# Reading an antibody interface with a copper chaperone

The target is a Bacteroidota copper chaperone, possibly one domain of it: MKKLIGLMALILFPFLGSAKADMDTLVFKVSGNCEMCKERIEDALDVKGVKTADWNQKTKMITVVYDKSKITEDKIHELITKAGYETSKKAADQDAYKELPGCCQYDQTQHKPKKSEAKP

The starting binder is an antibody Fv: VH: QVQLQQSGAELVKPGASVKLSCKASGYTETNSWIQWVKQRPGQGLEWIGEINLKSGNTNYNQKFKGKATLTVDTSSSTAYMQLSSLTSEDSAVYYCANLNYPMQYWGQGTTLTVSS VL: DVVMTQTPLSLPVSLGDQASISCRSSQSLRYSNGRSYIHWYLQKPGQSPKLLIYKTSERFSGVPDRFSGSGSGTDFTLKISRVEAEDLGVYFCSQIYKVPITFGGGTKLEIK

Here is the predicted structure of the unmutated complex.
């Protein structure tokens, strides 16, 4: 019964060692149109090292909170662009972009029509 | 209250073309895409493609390139699908739809019969 | 293209039975929050398809709670806890993750 002090000290040290993370925050533009785009952009960042990702449909800005020891800013941009979304730093993967539903193809909703065909 | 009103049934001969219409009302500026879907009797649903009512931009299922041509009259919010070189395989009910969520809308369908 | 494989093709039931319909995708349909871009429709004779469940498990407005959806990755299930006469018809799953949008082959829910 006289050795309980050593056991309690061991329990306390693991909690102290696990309390710190090397977190940083990124804010940058991601092209997108709609609520479905928000879901797809944020889903692309549902990976280890990303704590939160919040893309704003109106401002086109994403806020990413991440662990710098686990993932880099370059990888965060890469994940978004592989999902078909252009960032302020990096062009979208065009094969991925072309597979998006039309409502998510942000370049196609702002394009002016070349010709209007009204043939009832 | 989005509504999609499709044109009436068509009876056509093989080799001809037909143009089906889908008039949209109640659309918002943020959701202007119309999808076209084919359903043959006793078979599943096939997505043909989609068109933006404002820009006229299209995406096609590769299977239907050359068969279907999608156009739009932006002033009346009416989408059109022309089907060319008709065969009996083109006999189906054709739907126009807005397949985006959380709001989805389907037209009532247009029956096309290709008969020699 | 993402192939949607639906089973069974026909599902005979008695009223009040539980029904279960399976849909499998040829590719993963994962997204954040554990939900996938898969939808379930009911088509009654002479009618357009009607949305029942979207994003795997979300009931569309007015859909009774006896309908539930589940699954992740490539395997998805629609369950009806107690089949009623109004539930009879053909059920389709669909994915909207990638174009072309694709549908399962359908499951006819019918009385034994």
């Amino acid at each position: 019964m006289k050795k309980l002090i050593g056991l309690m000290a061991l329990i306390l040290f693991p909690f102290l060692g696990s309390a710190k993370a090397d977190m940083d925050t990124l804010v940058f533009k991601v092209s997108g149109n709609c609520e479905m785009c928000k879901e797809r952009i944020e889903d692309a960042l549902d990976v280890k090292g990303v704590k939160t990702a919040d893309w704003n449909q109106k401002t086109k800005m994403i806020t990413v909170v991440y662990d710098k020891s686990k993932i880099t800013e370059d990888k965060i941009h890469e994940l978004i662009t592989k999902a078909g979304y252009e960032t302020s730093k990096k062009a979208a993967d065009q094969d991925a972009y072309k597979e998006l539903p039309g409502c998510c193809q942000y370049d196609q909703t702002q394009h002016k029509p070349k010709k209007s065909e009204a043939k009832p | 209250q989005v509504q999609l009103q499709q044109s009436g049934a068509e009876l056509v001969k093989p080799g001809a073309s037909v143009k089906l219409s889908c008039k949209a009302s109640g659309y918002t500026e943020t959701n202007s895409w119309i999808q076209w879907v084919k359903q043959r009797p006793g078979q599943g649903l096939e997505w043909i493609g989609e068109i933006n009512l404002k820009s006229g931009n299209t995406n096609y299922n590769q299977k239907f390139k050359g068969k279907a041509t999608l156009t739009v009259d932006t002033s009346s919010s009416t989408a059109y699908m022309q089907l060319s070189s008709l065969t009996s395989e083109d006999s189906a009910v054709y739907y126009c739809a807005n397949l985006n969520y959380p709001m989805q809308y389907w037209g009532q369908g247009t029956t096309l019969t290709v008969s020699s | 293209d993402v192939v949607m494989t639906q089973t069974p093709l026909s599902l005979p039931v008695s009223l009040g039975d539980q029904a279960s319909i399976s849909c499998r995708s040829s590719q993963s349909l994962r997204y954040s929050n554990g939900r996938s871009y898969i939808h379930w429709y009911l088509q009654k004779p002479g009618q357009s398809p009607k949305l029942l469940i979207y994003k795997t498990s979300e009931r569309f407005s007015g859909v009774p709670d006896r309908f539930s959806g589940s699954g992740s990755g490539t395997d998805f299930t629609l369950k009806i806890s107690r089949v009623e006469a109004e539930d009879l018809g053909v059920y389709f799953c669909s994915q909207i993750y990638k174009v072309p949008i694709t549908f399962g082959g359908g499951t006819k829910l019918e009385i034994k």

The heavy chain (HC) meets the target around M36, E39, G102 and Q108. The light chain (LC) faces helical residues E39, R40, D43 and E99, and loop residue D46. Binder residues carry an HC or LC prefix; all others belong to the target. Numbering is sequential along each chain.

All structures here are modeled, so every effect on binding is a prediction rather than a measurement. Each mutant is built from and compared with the incumbent, the best design so far.

## The third loops and HC CDR2

What follows from LC Y97→L and LC V99→I in CDR3?

The mutant ranks better and becomes the incumbent. The pose shifts, but both backbone hydrogen bonds survive, from LC 97 to R40 and from LC 99 to E99. The larger isoleucine also reaches L100 and P101. This nonpolar packing plausibly helps, though neither substitution is tested alone.

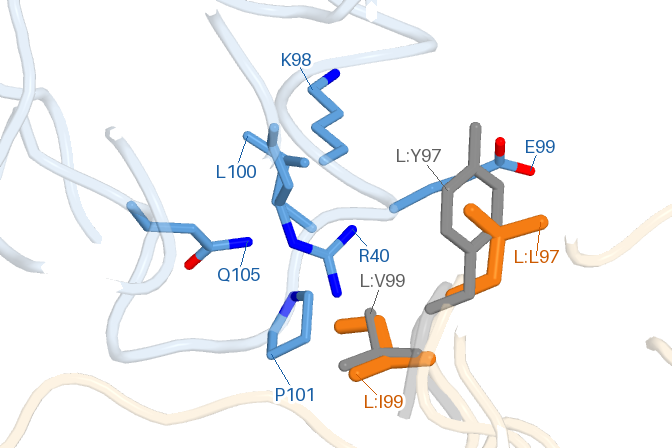
LC V99→I and LC Y97→L, with old side chains gray, new ones orange, and target residues including R40, E99, L100 and P101 blue. Here and below, any dashes link polar atoms that lie close in one sampled model; the text goes by what most predictions agree on, which may be fewer bonds.

How does HC E50→H in CDR2 fare alongside LC K98→R in CDR3?

It ranks far worse. In the incumbent, HC E50 hydrogen-bonds to the G102 backbone and LC K98 forms a salt bridge with E99. The mutant cannot be placed reliably on the target, so its contacts offer no explanation.

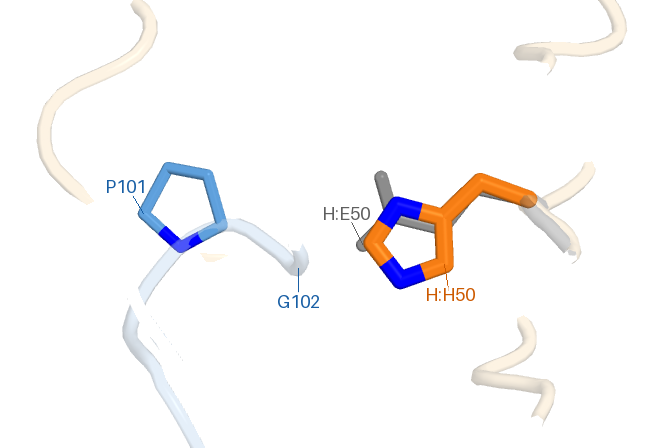
HC E50→H near P101 and G102, with the mutant laid onto the earlier pose.

What about HC Y101→D in CDR3, with LC R30→K in CDR1?

Predicted affinity decreases. HC Y101 lies against M36 and E39 and hydrogen-bonds to the latter, whereas aspartate only grazes M36. LC K55 also loses its packing against E39. Either residue at LC 30 merely brushes D43, so the likelier cost is trading an aromatic ring for a negative charge near E39.

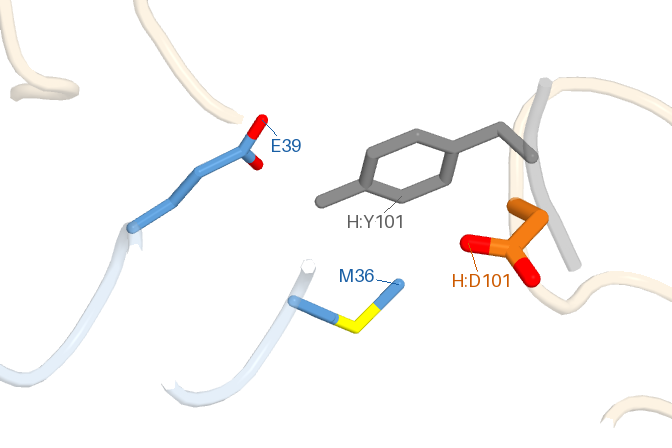
HC Y101→D beside M36 and E39.

## LC CDR1 and the stretch from E99 to Q108

Where do LC R30→S, LC Y31→L and LC S32→G, all in CDR1, leave the design?

The calculation strongly favors this mutant, and all three substitutions are carried forward. LC 30 gives up its faint contact with D43. Where tyrosine only skimmed R40, LC L31 settles against R40 and D43. LC G32 adds light contacts with A44 and V47 to those with D43 and D46, and LC K55 gains a salt bridge to D43. Smaller side chains may together let the loop sit closer to the helix.

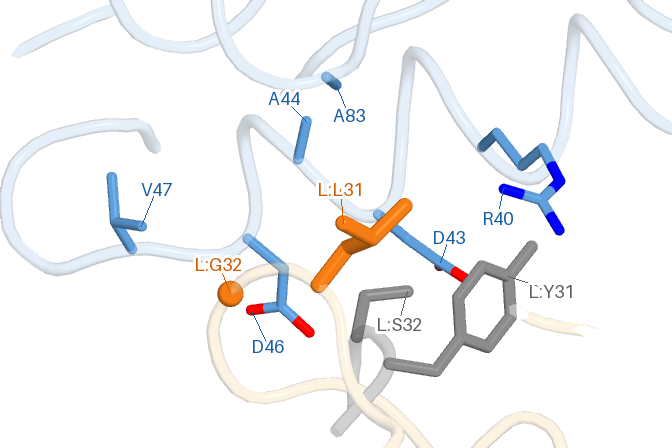
LC Y31→L and LC S32→G near R40, D43, A44, D46 and V47, with the old binder laid onto the new pose.

What happens with HC K54→R in CDR2 and LC I99→M?

This pair is inferior by the score. Neither residue at HC 54 makes a lasting target contact. LC M99 keeps the backbone bond to E99 but loses L100, and the salt bridge from LC K98 to E99 disappears. Branched isoleucine may fit this patch more snugly than flexible methionine.

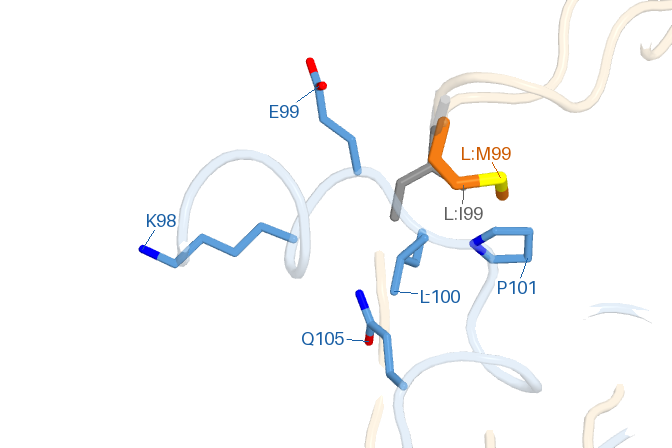
LC I99→M with E99, L100 and P101.

How does the calculation treat HC W33→R in CDR1 with HC N57→Y in CDR2?

It strongly disfavors them. Arginine still rests on G102 and C103 but lacks tryptophan's hydrogen bond to the G102 backbone and its contact with Q108. Tyrosine touches Q108 without asparagine's hydrogen bond, and LC I99 loses P101. The lost bonds may matter, but the two substitutions cannot be separated.

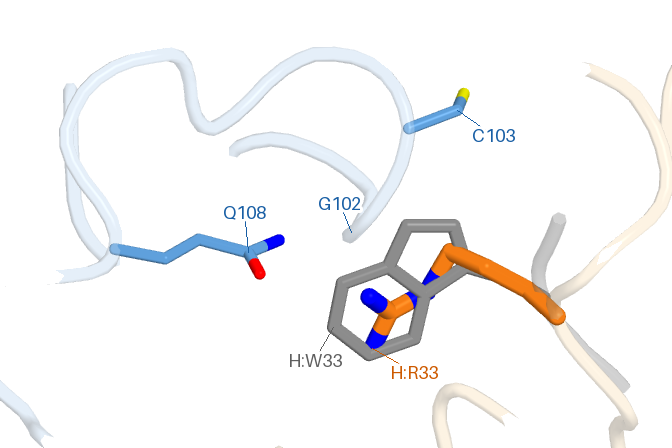
HC W33→R beside G102, C103 and Q108.

What is the effect of LC G32→Y with LC L97→D?

Predicted affinity decreases sharply. LC D97 forms a salt bridge with R40 in place of a backbone bond, while the pose shifts and LC Y32 lands on L79 and K82, away from glycine's neighbors. HC CDR2 gains bonds to the Q108 backbone, but hydrogen bonds from HC Y101 to E39 and LC N33 to D46 are among the losses. Perhaps the ring cannot fit where glycine sat. A new salt bridge need not improve the whole interface.

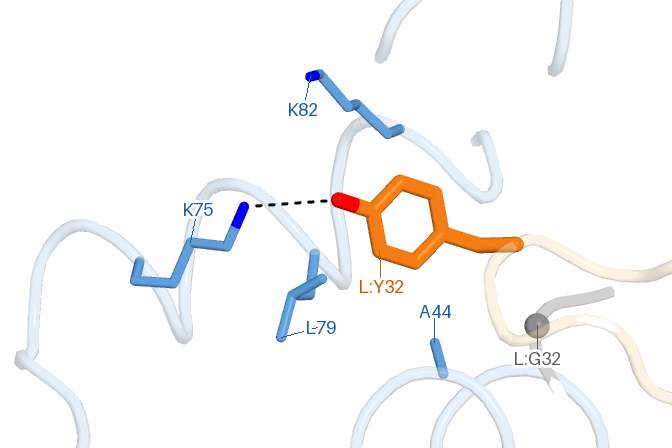
LC G32→Y with A44, K75, L79 and K82, the old binder laid onto the new pose.

Where does a mutant with HC W33→A and HC Y101→E rank?

It ranks far worse than the incumbent. Alanine retains only a trace of contact with C103, and glutamate skims E35, M36 and E39 without tyrosine's hydrogen bond. HC N31 gains a bond to target N33, but contacts with Q105, D43 and L100 are lost elsewhere. Both acids tried at HC 101 accompany a decline, consistent with repulsion by E39, though neither is isolated.

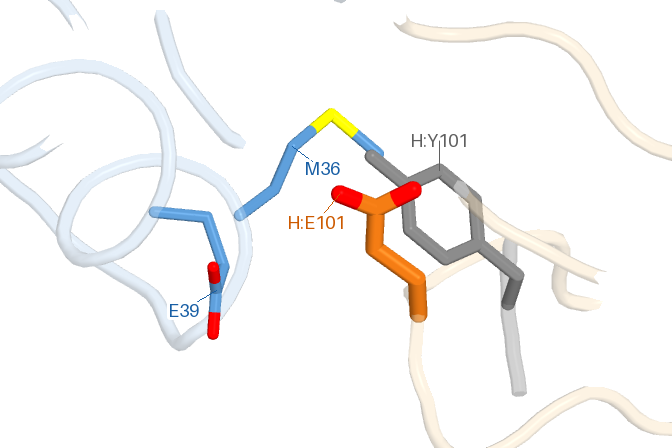
HC Y101→E beside M36 and E39.

What if HC E50→H is paired with LC K98→A?

The mutant is heavily disfavored. No dependable pose emerges, so the fate of the bond to G102 is unknown, although alanine certainly cannot form a salt bridge with E99. Histidine at HC 50 is common to both unplaceable mutants and is the natural suspect, but both also alter LC K98.

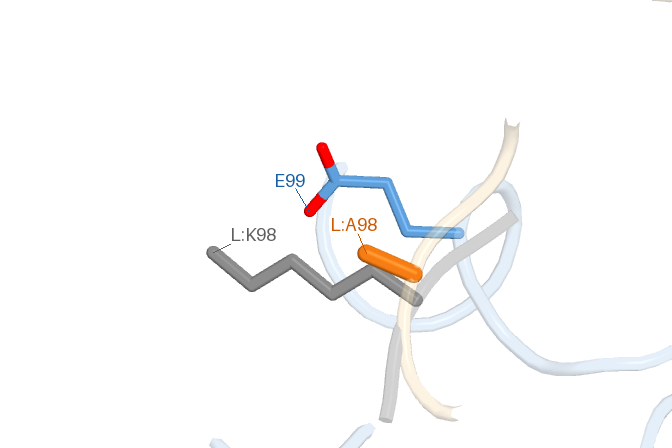
LC K98→A near E99, with the mutant laid onto the earlier pose.

## Around Q105, D43 and M36

How do HC N57→K and the CDR1 substitution LC G34→S compare with the incumbent?

Predicted affinity increases, making this the new incumbent. HC 57 exchanges its hydrogen bond to Q108 for one to Q105. LC 34, which bonded to D46 through its backbone, now contacts and hydrogen-bonds to D43. Lysine offers reach, and serine's small hydroxyl suits a carboxylate; either or both could account for the gain.

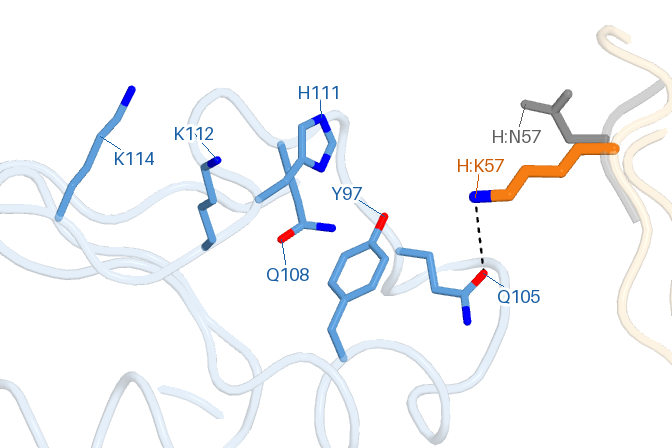
HC N57→K among target residues including Y97, Q105, Q108 and H111.

What comes of HC W33→S with the CDR3 substitution LC I96→F?

The ranking is essentially unchanged, and the incumbent stays. Serine gives up tryptophan's packing on G102 and C103, keeping only slight contact with C103. Where isoleucine brushed R40 and P101, LC F96 presses against M36 and P101 and makes a backbone bond to R40. HC N100 also closes on M36. Gains may offset losses, but in this setting tryptophan is replaceable.

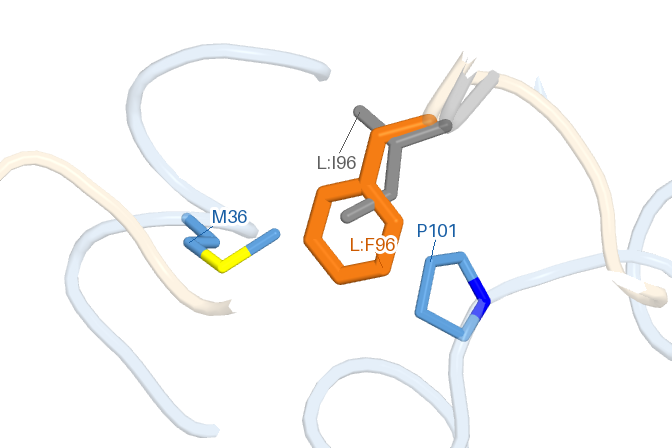
LC I96→F with M36 and P101.

And HC N59→S in CDR2, combined with HC N100→L in CDR3?

This mutant is about level by the score and is not kept. Serine loses the hydrogen bond to Q105. Leucine sits against M36 and C103, where asparagine hardly reached M36, but HC Y101 loses its own packing on M36. The hydrophobic contact seems partly redistributed rather than added.

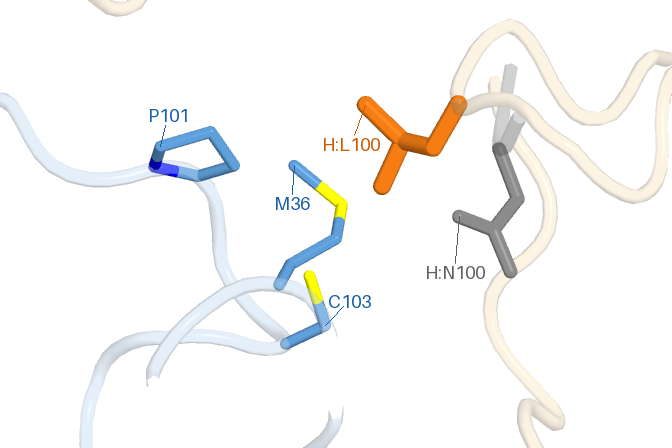
HC N100→L beside M36, P101 and C103.

## Polar contacts at G102, E99 and D43

What do HC E50→N and LC K98→R do together?

They rank worse. LC R98 preserves the packing and salt bridge with E99, whereas HC N50 loses the bond to the G102 backbone. Some packing is gained at M36 and P101, and some lost at A44, D46 and L100. Since arginine reproduces lysine's contacts, the shorter, neutral side chain at HC 50 is the more probable cause.

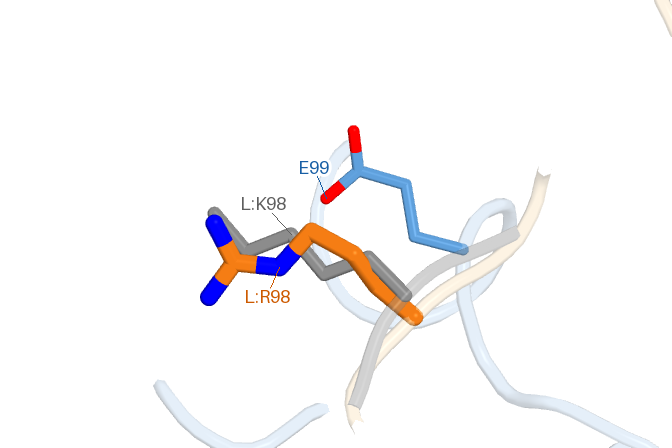
LC K98→R beside E99.

How does the design respond to LC S34→Y and LC Y37→E in CDR1?

The result is far inferior by the score. Both original residues hydrogen-bond to D43, and LC Y37 also leans on R40. In the shifted pose, LC Y34 meets target N33, LC E37 just reaches C103, and HC Y101 loses its bond to E39. Extra bulk and a negative charge beside D43 could each dislodge the loop.

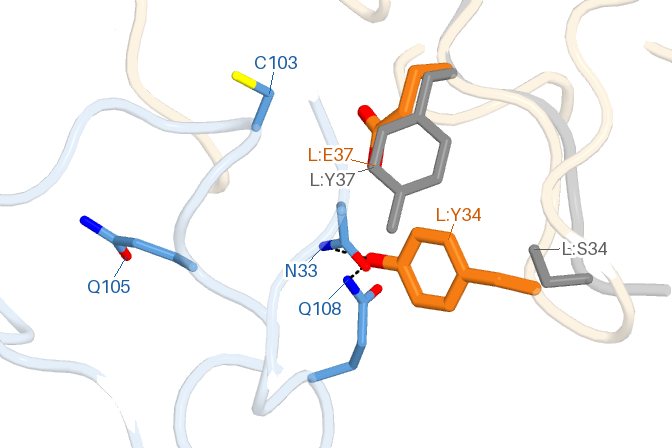
LC S34→Y and LC Y37→E with target N33, C103, Q105 and Q108, the old binder laid onto the new pose.

## The whole interface

The best design overall carries HC N57→K and the LC substitutions R30→S, Y31→L, S32→G, G34→S, Y97→L and V99→I. It ranks far better than the start, and its interface is modeled with confidence.

Its sequence is: VH: QVQLQQSGAELVKPGASVKLSCKASGYTETNSWIQWVKQRPGQGLEWIGEINLKSGKTNYNQKFKGKATLTVDTSSSTAYMQLSSLTSEDSAVYYCANLNYPMQYWGQGTTLTVSS VL: DVVMTQTPLSLPVSLGDQASISCRSSQSLSLGNSRSYIHWYLQKPGQSPKLLIYKTSERFSGVPDRFSGSGSGTDFTLKISRVEAEDLGVYFCSQILKIPITFGGGTKLEIK

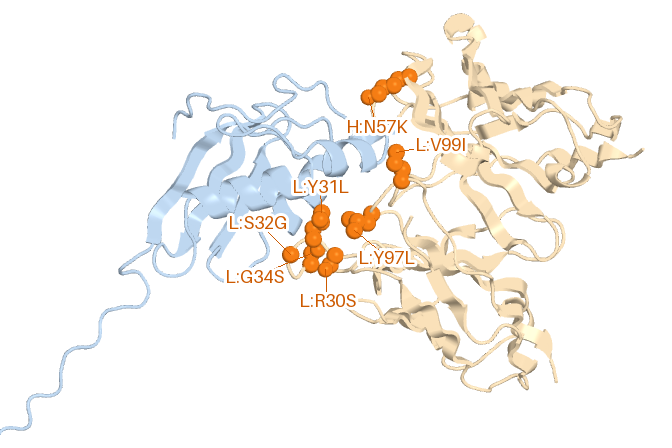
The final complex, with the target pale blue, the binder pale orange, and side chains that differ from the start as orange spheres.

Along the acidic stretch from E39 to D46, the predictions favor a compact LC CDR1 with hydrogen-bond donors. That means leucine at LC 31, glycine at LC 32, the bonds from LC N33 to D46, and the hydroxyls of LC S34 and LC Y37 facing D43. LC K55 supplies a positive charge for E39 and D43, while aromatic HC Y101 covers M36 and bonds to E39.

From E99 to Q105, they favor a positive side chain at LC 98, a branched hydrophobe reaching L100 and P101 at LC 99, glutamate at HC 50 for the G102 backbone, and polar partners for Q105, such as HC K57. HC W33 and HC N59 make contacts that appear exchangeable for packing elsewhere.

The calculations argue against acids at HC 101 or LC 37, large rings at LC 32 or LC 34, and histidine or asparagine at HC 50. Because every mutant combines substitutions, each single-position preference remains an inference.